The target, a dual specificity protein phosphatase family protein from Aeromicrobium sp., had the sequence: MSEPDYVTAPSTLAAHPHDGGVRLGTCRSPAHSCDAVVSLCRVGTDDYADIAAGDHIEVRLVDSPHPADNPHLGFVLADAAAVIKELRDEGKTVFVHCVAAQQRTPSVALAYSRLLGVPADTAKADLRLALPDLRGHGPLWSAAAEVRSAS

The starting design, a 94-residue minibinder, had the sequence: SGEVRRAFEAQAEVVAEVVERRVEGEDREEALRLVEEVVNTPGVFAKRRYNKLRELVEKGGYSEEARRSLDRFEELMYEALEDYLEEEARERAQ

In silico complex, binder last:
Amino acid sequence: MSEPDYVTAPSTLAAHPHDGGVRLGTCRSPAHSCDAVVSLCRVGTDDYADIAAGDHIEVRLVDSPHPADNPHLGFVLADAAAVIKELRDEGKTVFVHCVAAQQRTPSVALAYSRLLGVPADTAKADLRLALPDLRGHGPLWSAAAEVRSAS
Amino acid sequence: SGEVRRAFEAQAEVVAEVVERRVEGEDREEALRLVEEVVNTPGVFAKRRYNKLRELVEKGGYSEEARRSLDRFEELMYEALEDYLEEEARERAQ
């Protein structure tokens, strides 16, 4: 078998390398036991129903190589990172997920690293180690690297 | 800029009236504060406040009027944000 295997939504669950109170995964990750959830893809009405309404945040991102498919991408990524920080500042653990953790979850994780002040090259390298399915290219990844640190 | 913002603020008043009728006790004061915060908070932070507000209103049971009023409030929240971001993008492109 010489063709690469396509990964259907894996069950990856990893700690964020720059804040262990943030967990990173997919729509198939096992029970995360986090206090809050940031969903970067569509979820069912009953998904995460036991999470308080203010602690389940939906940030719709499109996994696309075309920047026009995510208007205002820099704002959206910075905003997602900031809400993760708000939840963490409230003492809550946060689960961040998309479908496959290849583009959207890693890019939001990178945006969060950048918000915390981690230099872009360090954050990218650390995330590649933490997320085995990461596809570190394209407009989401590039835009996430440019998020400014919080003062 | 001005027309979308005014419609959003007018809808906030509509939602506040729904809160007065349907939400009781300490939840009412919290819900009224959340209406103001949705109007004055950008982006995902506004959505977070909106979600809390919707939960408090729905705690009092089903009302089609309340649901439509909240749905329109959410629509205007996103329209106001889009106007703001488009205006900001135009200024940067000069």

The site comprised a target helix bearing F75, D79, A82, V83, E86 and E90, strand residues I57 to V59, and loop residues A53 to D55 and H72. The binder's third helix lay against the hydrophobic centre and its acidic border, while its fourth helix reached the target's H72 and F75. All structures and outcomes were computed rather than measured, and are at best reasonable estimates. Each variant was derived from the best design so far, termed the parent. Residues below belong to the binder unless assigned to the target.

The first variant, E55->P + L85->I + E86->L, altered a glutamate resting on target A53, a leucine against target H72 and F75, and a glutamate grazing that histidine. The predicted interaction suffered greatly. No reliable pose emerged, possibly because proline disrupted the third helix, although its effect was not isolated.

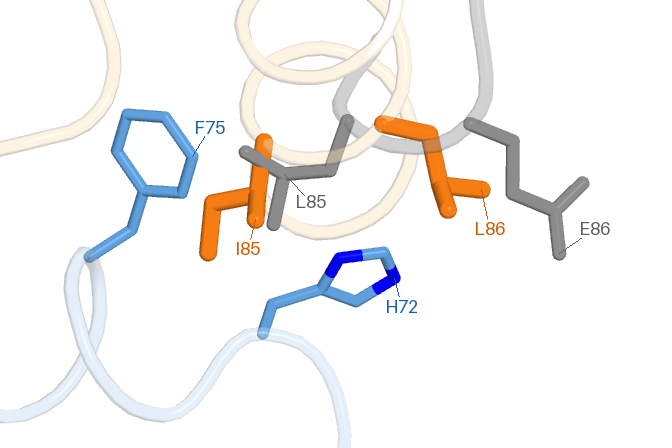
L85->I and E86->L near target H72 and F75, with old side chains gray, new ones orange and target residues blue. In every panel, a dashed line is a polar contact in that particular model; some don't hold up in repeat predictions, and the text doesn't count them.

In R48->E + E82->V + E86->Q, the arginine had formed salt bridges with target D55, E86 and E90, while E82 hydrogen-bonded to target H72 and binder E86 brushed it. Predicted binding fell far short of the parent's. The binder could not be placed with confidence, and a carboxylate facing three acidic residues was a likely cause.

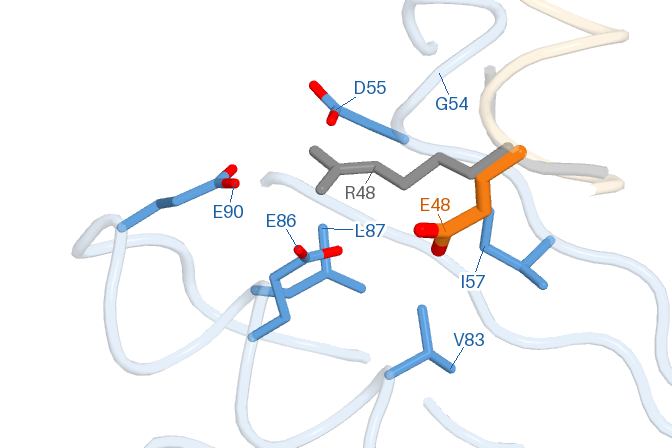
R48->E overlaid on the parent's pose, near target D55, E86 and E90.

G43->Q + F45->V + R49->A replaced a loop glycine skimming target F75 and D79, a phenylalanine covering target A82, V83 and E86, and an arginine paired with target E86. The computed outcome was a large loss. With no dependable pose, reduced hydrophobic coverage and the missing positive charge remained only candidate explanations.

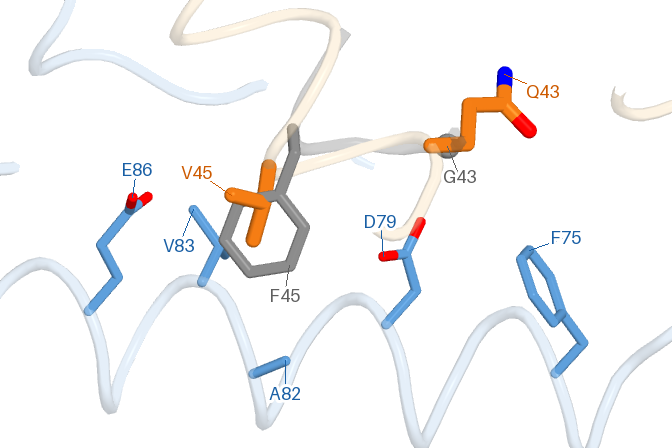
F45->V and G43->Q near target F75, D79, A82, V83 and E86.

F45->P + E88->R changed the same phenylalanine and a fourth-helix glutamate that lacked a steady contact. Next to the parent, this variant was predicted to bind far better, and it was carried forward. P45 lay on target D79 and V83, while R88 rested on target F75 and formed a salt bridge with target D79. Elsewhere, K47 and N51 gained hydrogen bonds to the target backbone and R92 reached target F75, though V44 and L81 lost some packing. Arginine plausibly suited an aromatic ring beside an acid, but neither mutation was tested alone.

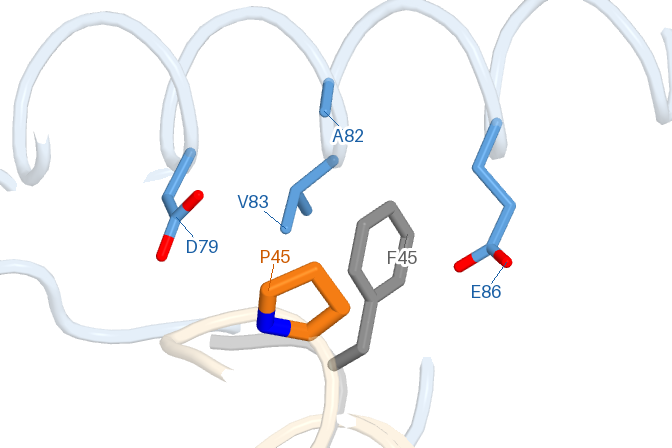
F45->P near target D79, A82, V83 and E86.

P45->L next exchanged only the proline lying on target D79 and V83. Predicted binding deteriorated. Leucine contacted target A82 and V83, but the K47 hydrogen bond, the R88 salt bridge and K52's contact with target G54 disappeared, suggesting that in this parent the larger side chain unsettled other interactions.

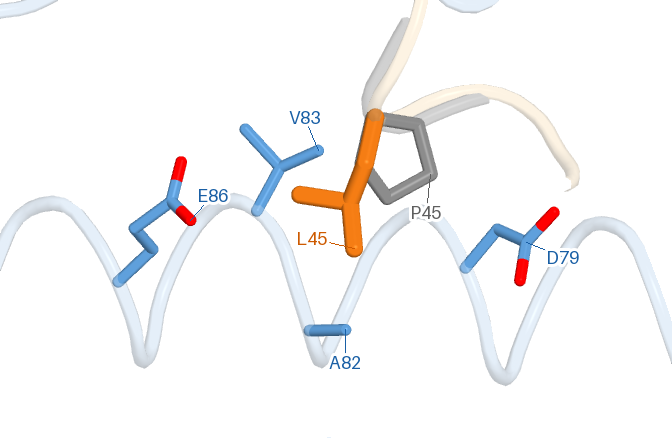
P45->L near target D79, A82, V83 and E86.

E82->A + R88->G removed a glutamate now only grazing target H72 and the arginine engaging target F75 and D79. With these mutations, predicted affinity fell sharply. A82 made no steady contact and G88 scarcely reached target F75, although L85 gained a backbone hydrogen bond to target H72. Losing the arginine probably mattered, and glycine may also have loosened the helix.

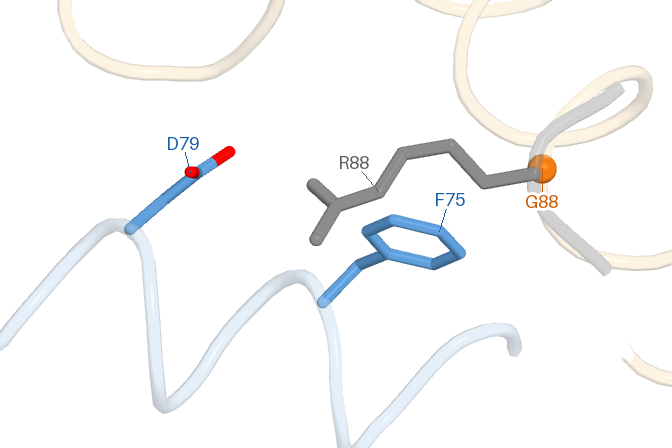
R88->G near target F75 and D79.

P45->G + N51->G replaced the proline on target D79 and V83 and an asparagine hydrogen-bonded to the backbone of target A53 and H56. The modelled interaction suffered severely. No convincing pose was found, perhaps because two glycines both removed contacts and made the third helix more flexible.

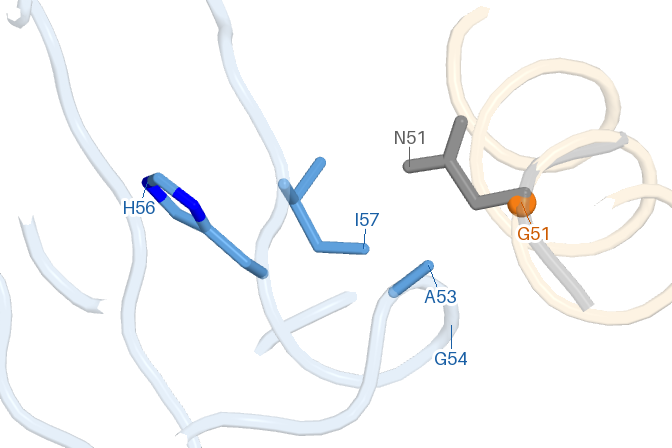
N51->G near target A53, G54, H56 and I57.

R49->K + E55->K altered the arginine paired with target E86 and the glutamate on target A53. Its predicted binding greatly underperformed the parent's. K55 kept the alanine contact, but K49 lost the salt bridge. Lysine may have lacked arginine's reach and hydrogen-bonding geometry, though the charge reversal at position 55 could also have contributed.

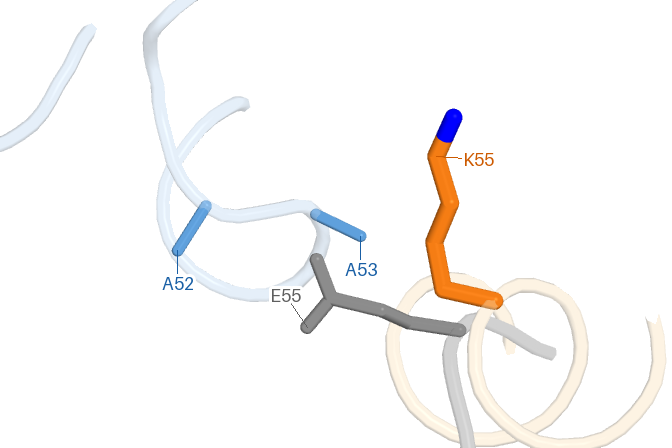
E55->K near target A52 and A53.

L85->N + R88->W changed the leucine against target H72 and the arginine on target F75 and D79. The result for predicted engagement was a large loss. The pose shifted, neither new residue held a contact, and N51 and R92 lost packing. The fourth helix apparently depended on one or both original side chains.

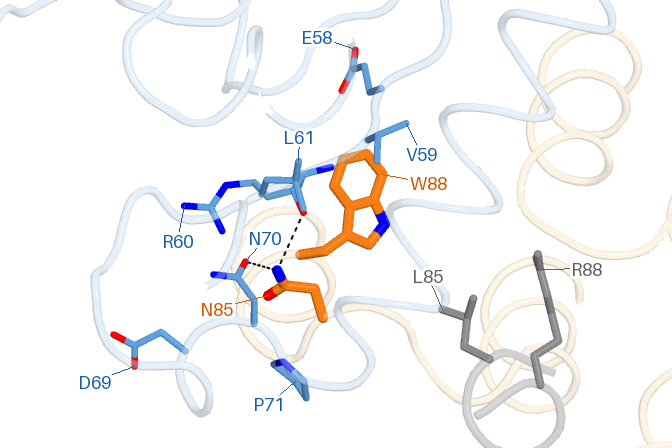
L85->N and R88->W, with the parent overlaid on the new pose, near target E58 to L61 and D69 to P71.

A89->E lengthened a residue that only brushed target H72 and F75. Compared with the parent, the variant was predicted to bind better, and it became the new parent. E89 packed against both residues and hydrogen-bonded to the histidine. The gain belonged to this one mutation, probably because glutamate supplied both reach and a hydrogen-bond acceptor.

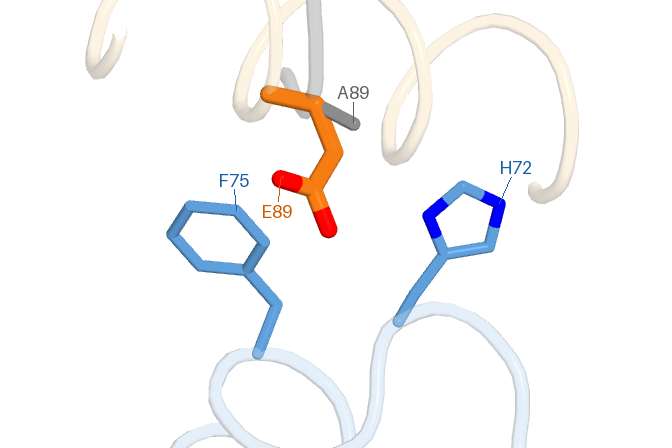
A89->E near target H72 and F75.

L85->H + R88->F + E89->Y placed rings at three positions that together engaged target H72, F75 and D79. Computed binding deteriorated markedly. None of the rings found a steady partner, and E82 and R92 also lost their contacts. Aromatic bulk seemed a poor substitute for the mix of packing and polar bonds there.

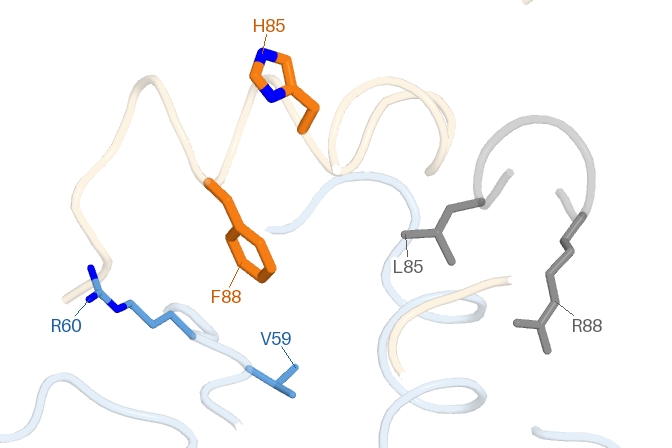
L85->H and R88->F, with the parent overlaid on the new pose, near target V59 and R60.

In P42->R + V44->L + Y50->F, only the valine had a steady partner, target D79, which it met through packing and a backbone hydrogen bond. Predicted affinity rose, and all three mutations were retained. L44 kept those contacts and added target I57, V59, A80 and V83, whereas R42 merely grazed target D79 and F50 had no steady partner. L81 regained target F75, while P45 and K47 lost contacts. Better filling of the hydrophobic patch between strand and helix was the likeliest explanation, though leucine was not tested alone.

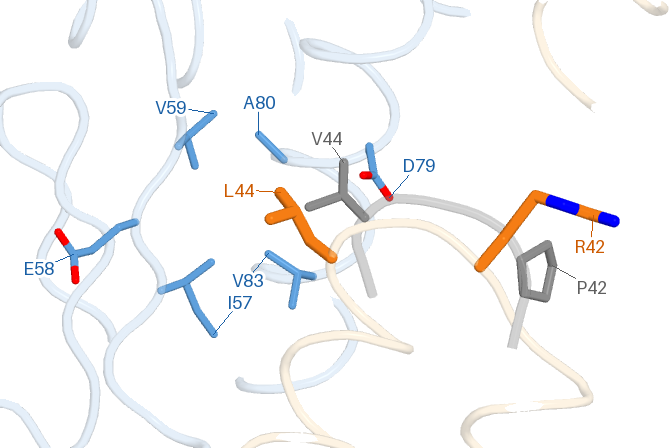
V44->L and P42->R near target I57, V59, D79, A80 and V83.

P45->L + K47->E + E91->R changed a proline by then only skimming target D79, V83 and E86, and two residues without steady contacts. The predicted interaction benefited, making this variant the parent. L45 covered target A82, V83 and E86, while E47 and R91 remained unengaged. Y84 and R88 gained packing against target F75, as did E89 against target H72, although E82 lost its hydrogen bond. Since P45->L alone had been unfavorable earlier, its effect may have depended on the neighboring L44, or the charge reversals may have supplied the gain.

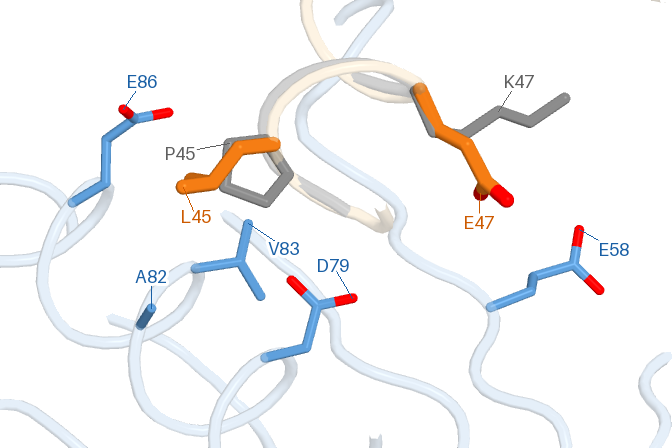
P45->L and K47->E near target E58, D79, A82, V83 and E86.

L44->Y + L45->M + E89->F replaced both leucines on the hydrophobic patch around target V83 and the glutamate bonded to target H72. Predicted binding fell below the parent's. Y44 lost target A80, M45 lost target A82, F89 hardly touched the histidine, and R88 no longer packed against target F75. Poorer fit and the missing hydrogen bond could each have contributed.

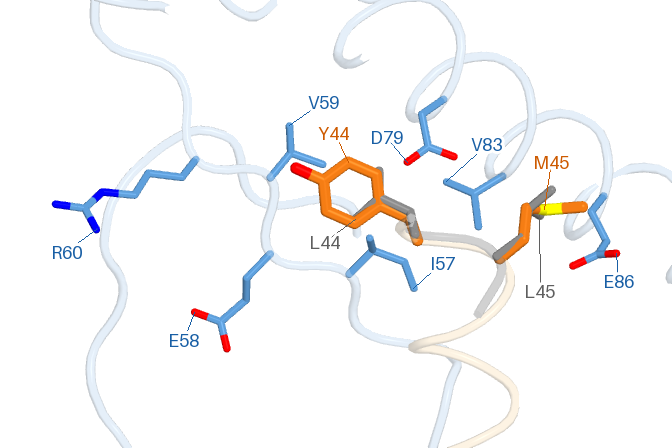
L44->Y and L45->M near target I57, V59, D79, V83 and E86.

L44->N + R48->E + Y84->E altered the leucine between the target's strand and helix, the arginine bridging target D55, E86 and E90, and the tyrosine on target F75. The computed outcome was a large loss. As in the earlier variant containing R48->E, no reliable pose emerged, consistent with charge repulsion, here perhaps compounded by lost hydrophobic packing.

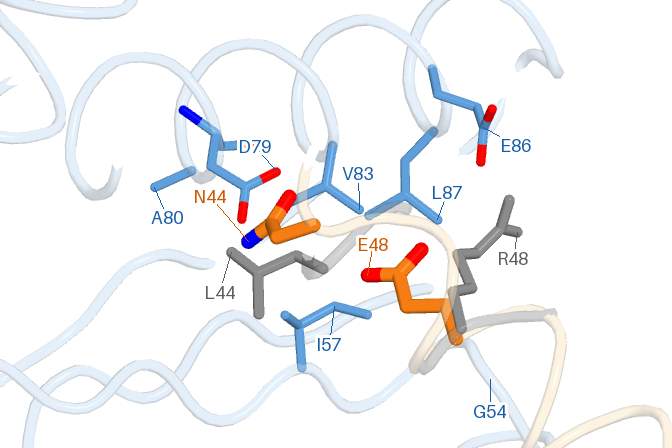
R48->E and L44->N overlaid on the parent's pose, near target I57, D79, V83 and E86.

The best design, predicted to bind far better than the start, carried P42->R + V44->L + F45->L + K47->E + Y50->F + E88->R + A89->E + E91->R and had the sequence: SGEVRRAFEAQAEVVAEVVERRVEGEDREEALRLVEEVVNTRGLLAERRFNKLRELVEKGGYSEEARRSLDRFEELMYEALEDYLEERERRRAQ

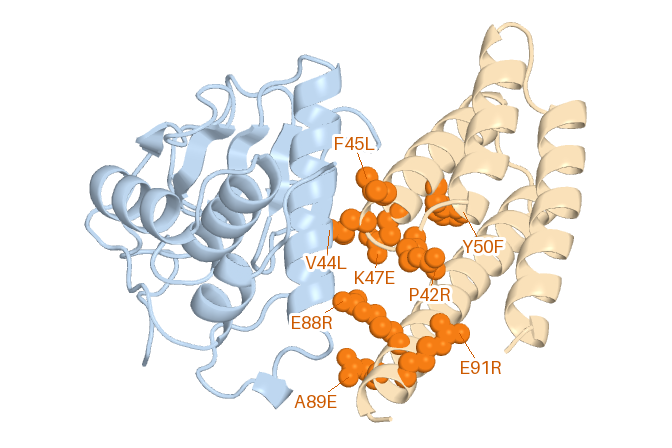
The final complex, with the target pale blue, the binder pale orange and side chains that differ from the start as orange spheres.

This confidently modelled interface suggested three preferences. At the hydrophobic centre, the predictions favored leucine at binder position 44, spanning target I57, V59, A80 and V83, with proline or leucine at 45 depending on context. At the acidic border, they favored arginine at 48, facing target D55, E86 and E90, and at 49, facing target E86. Around target H72 and F75, they favored packing by L81, Y84, L85 and R88, together with a hydrogen-bonding glutamate at 89, the only improvement traced to a single mutation. Although drawn from combined mutations, the predictions argued against an acid at 48, shorter side chains at 49, asparagine or tyrosine at 44, aromatic rings at 85, 88 and 89, proline at 55, and glycine in the contacting helices.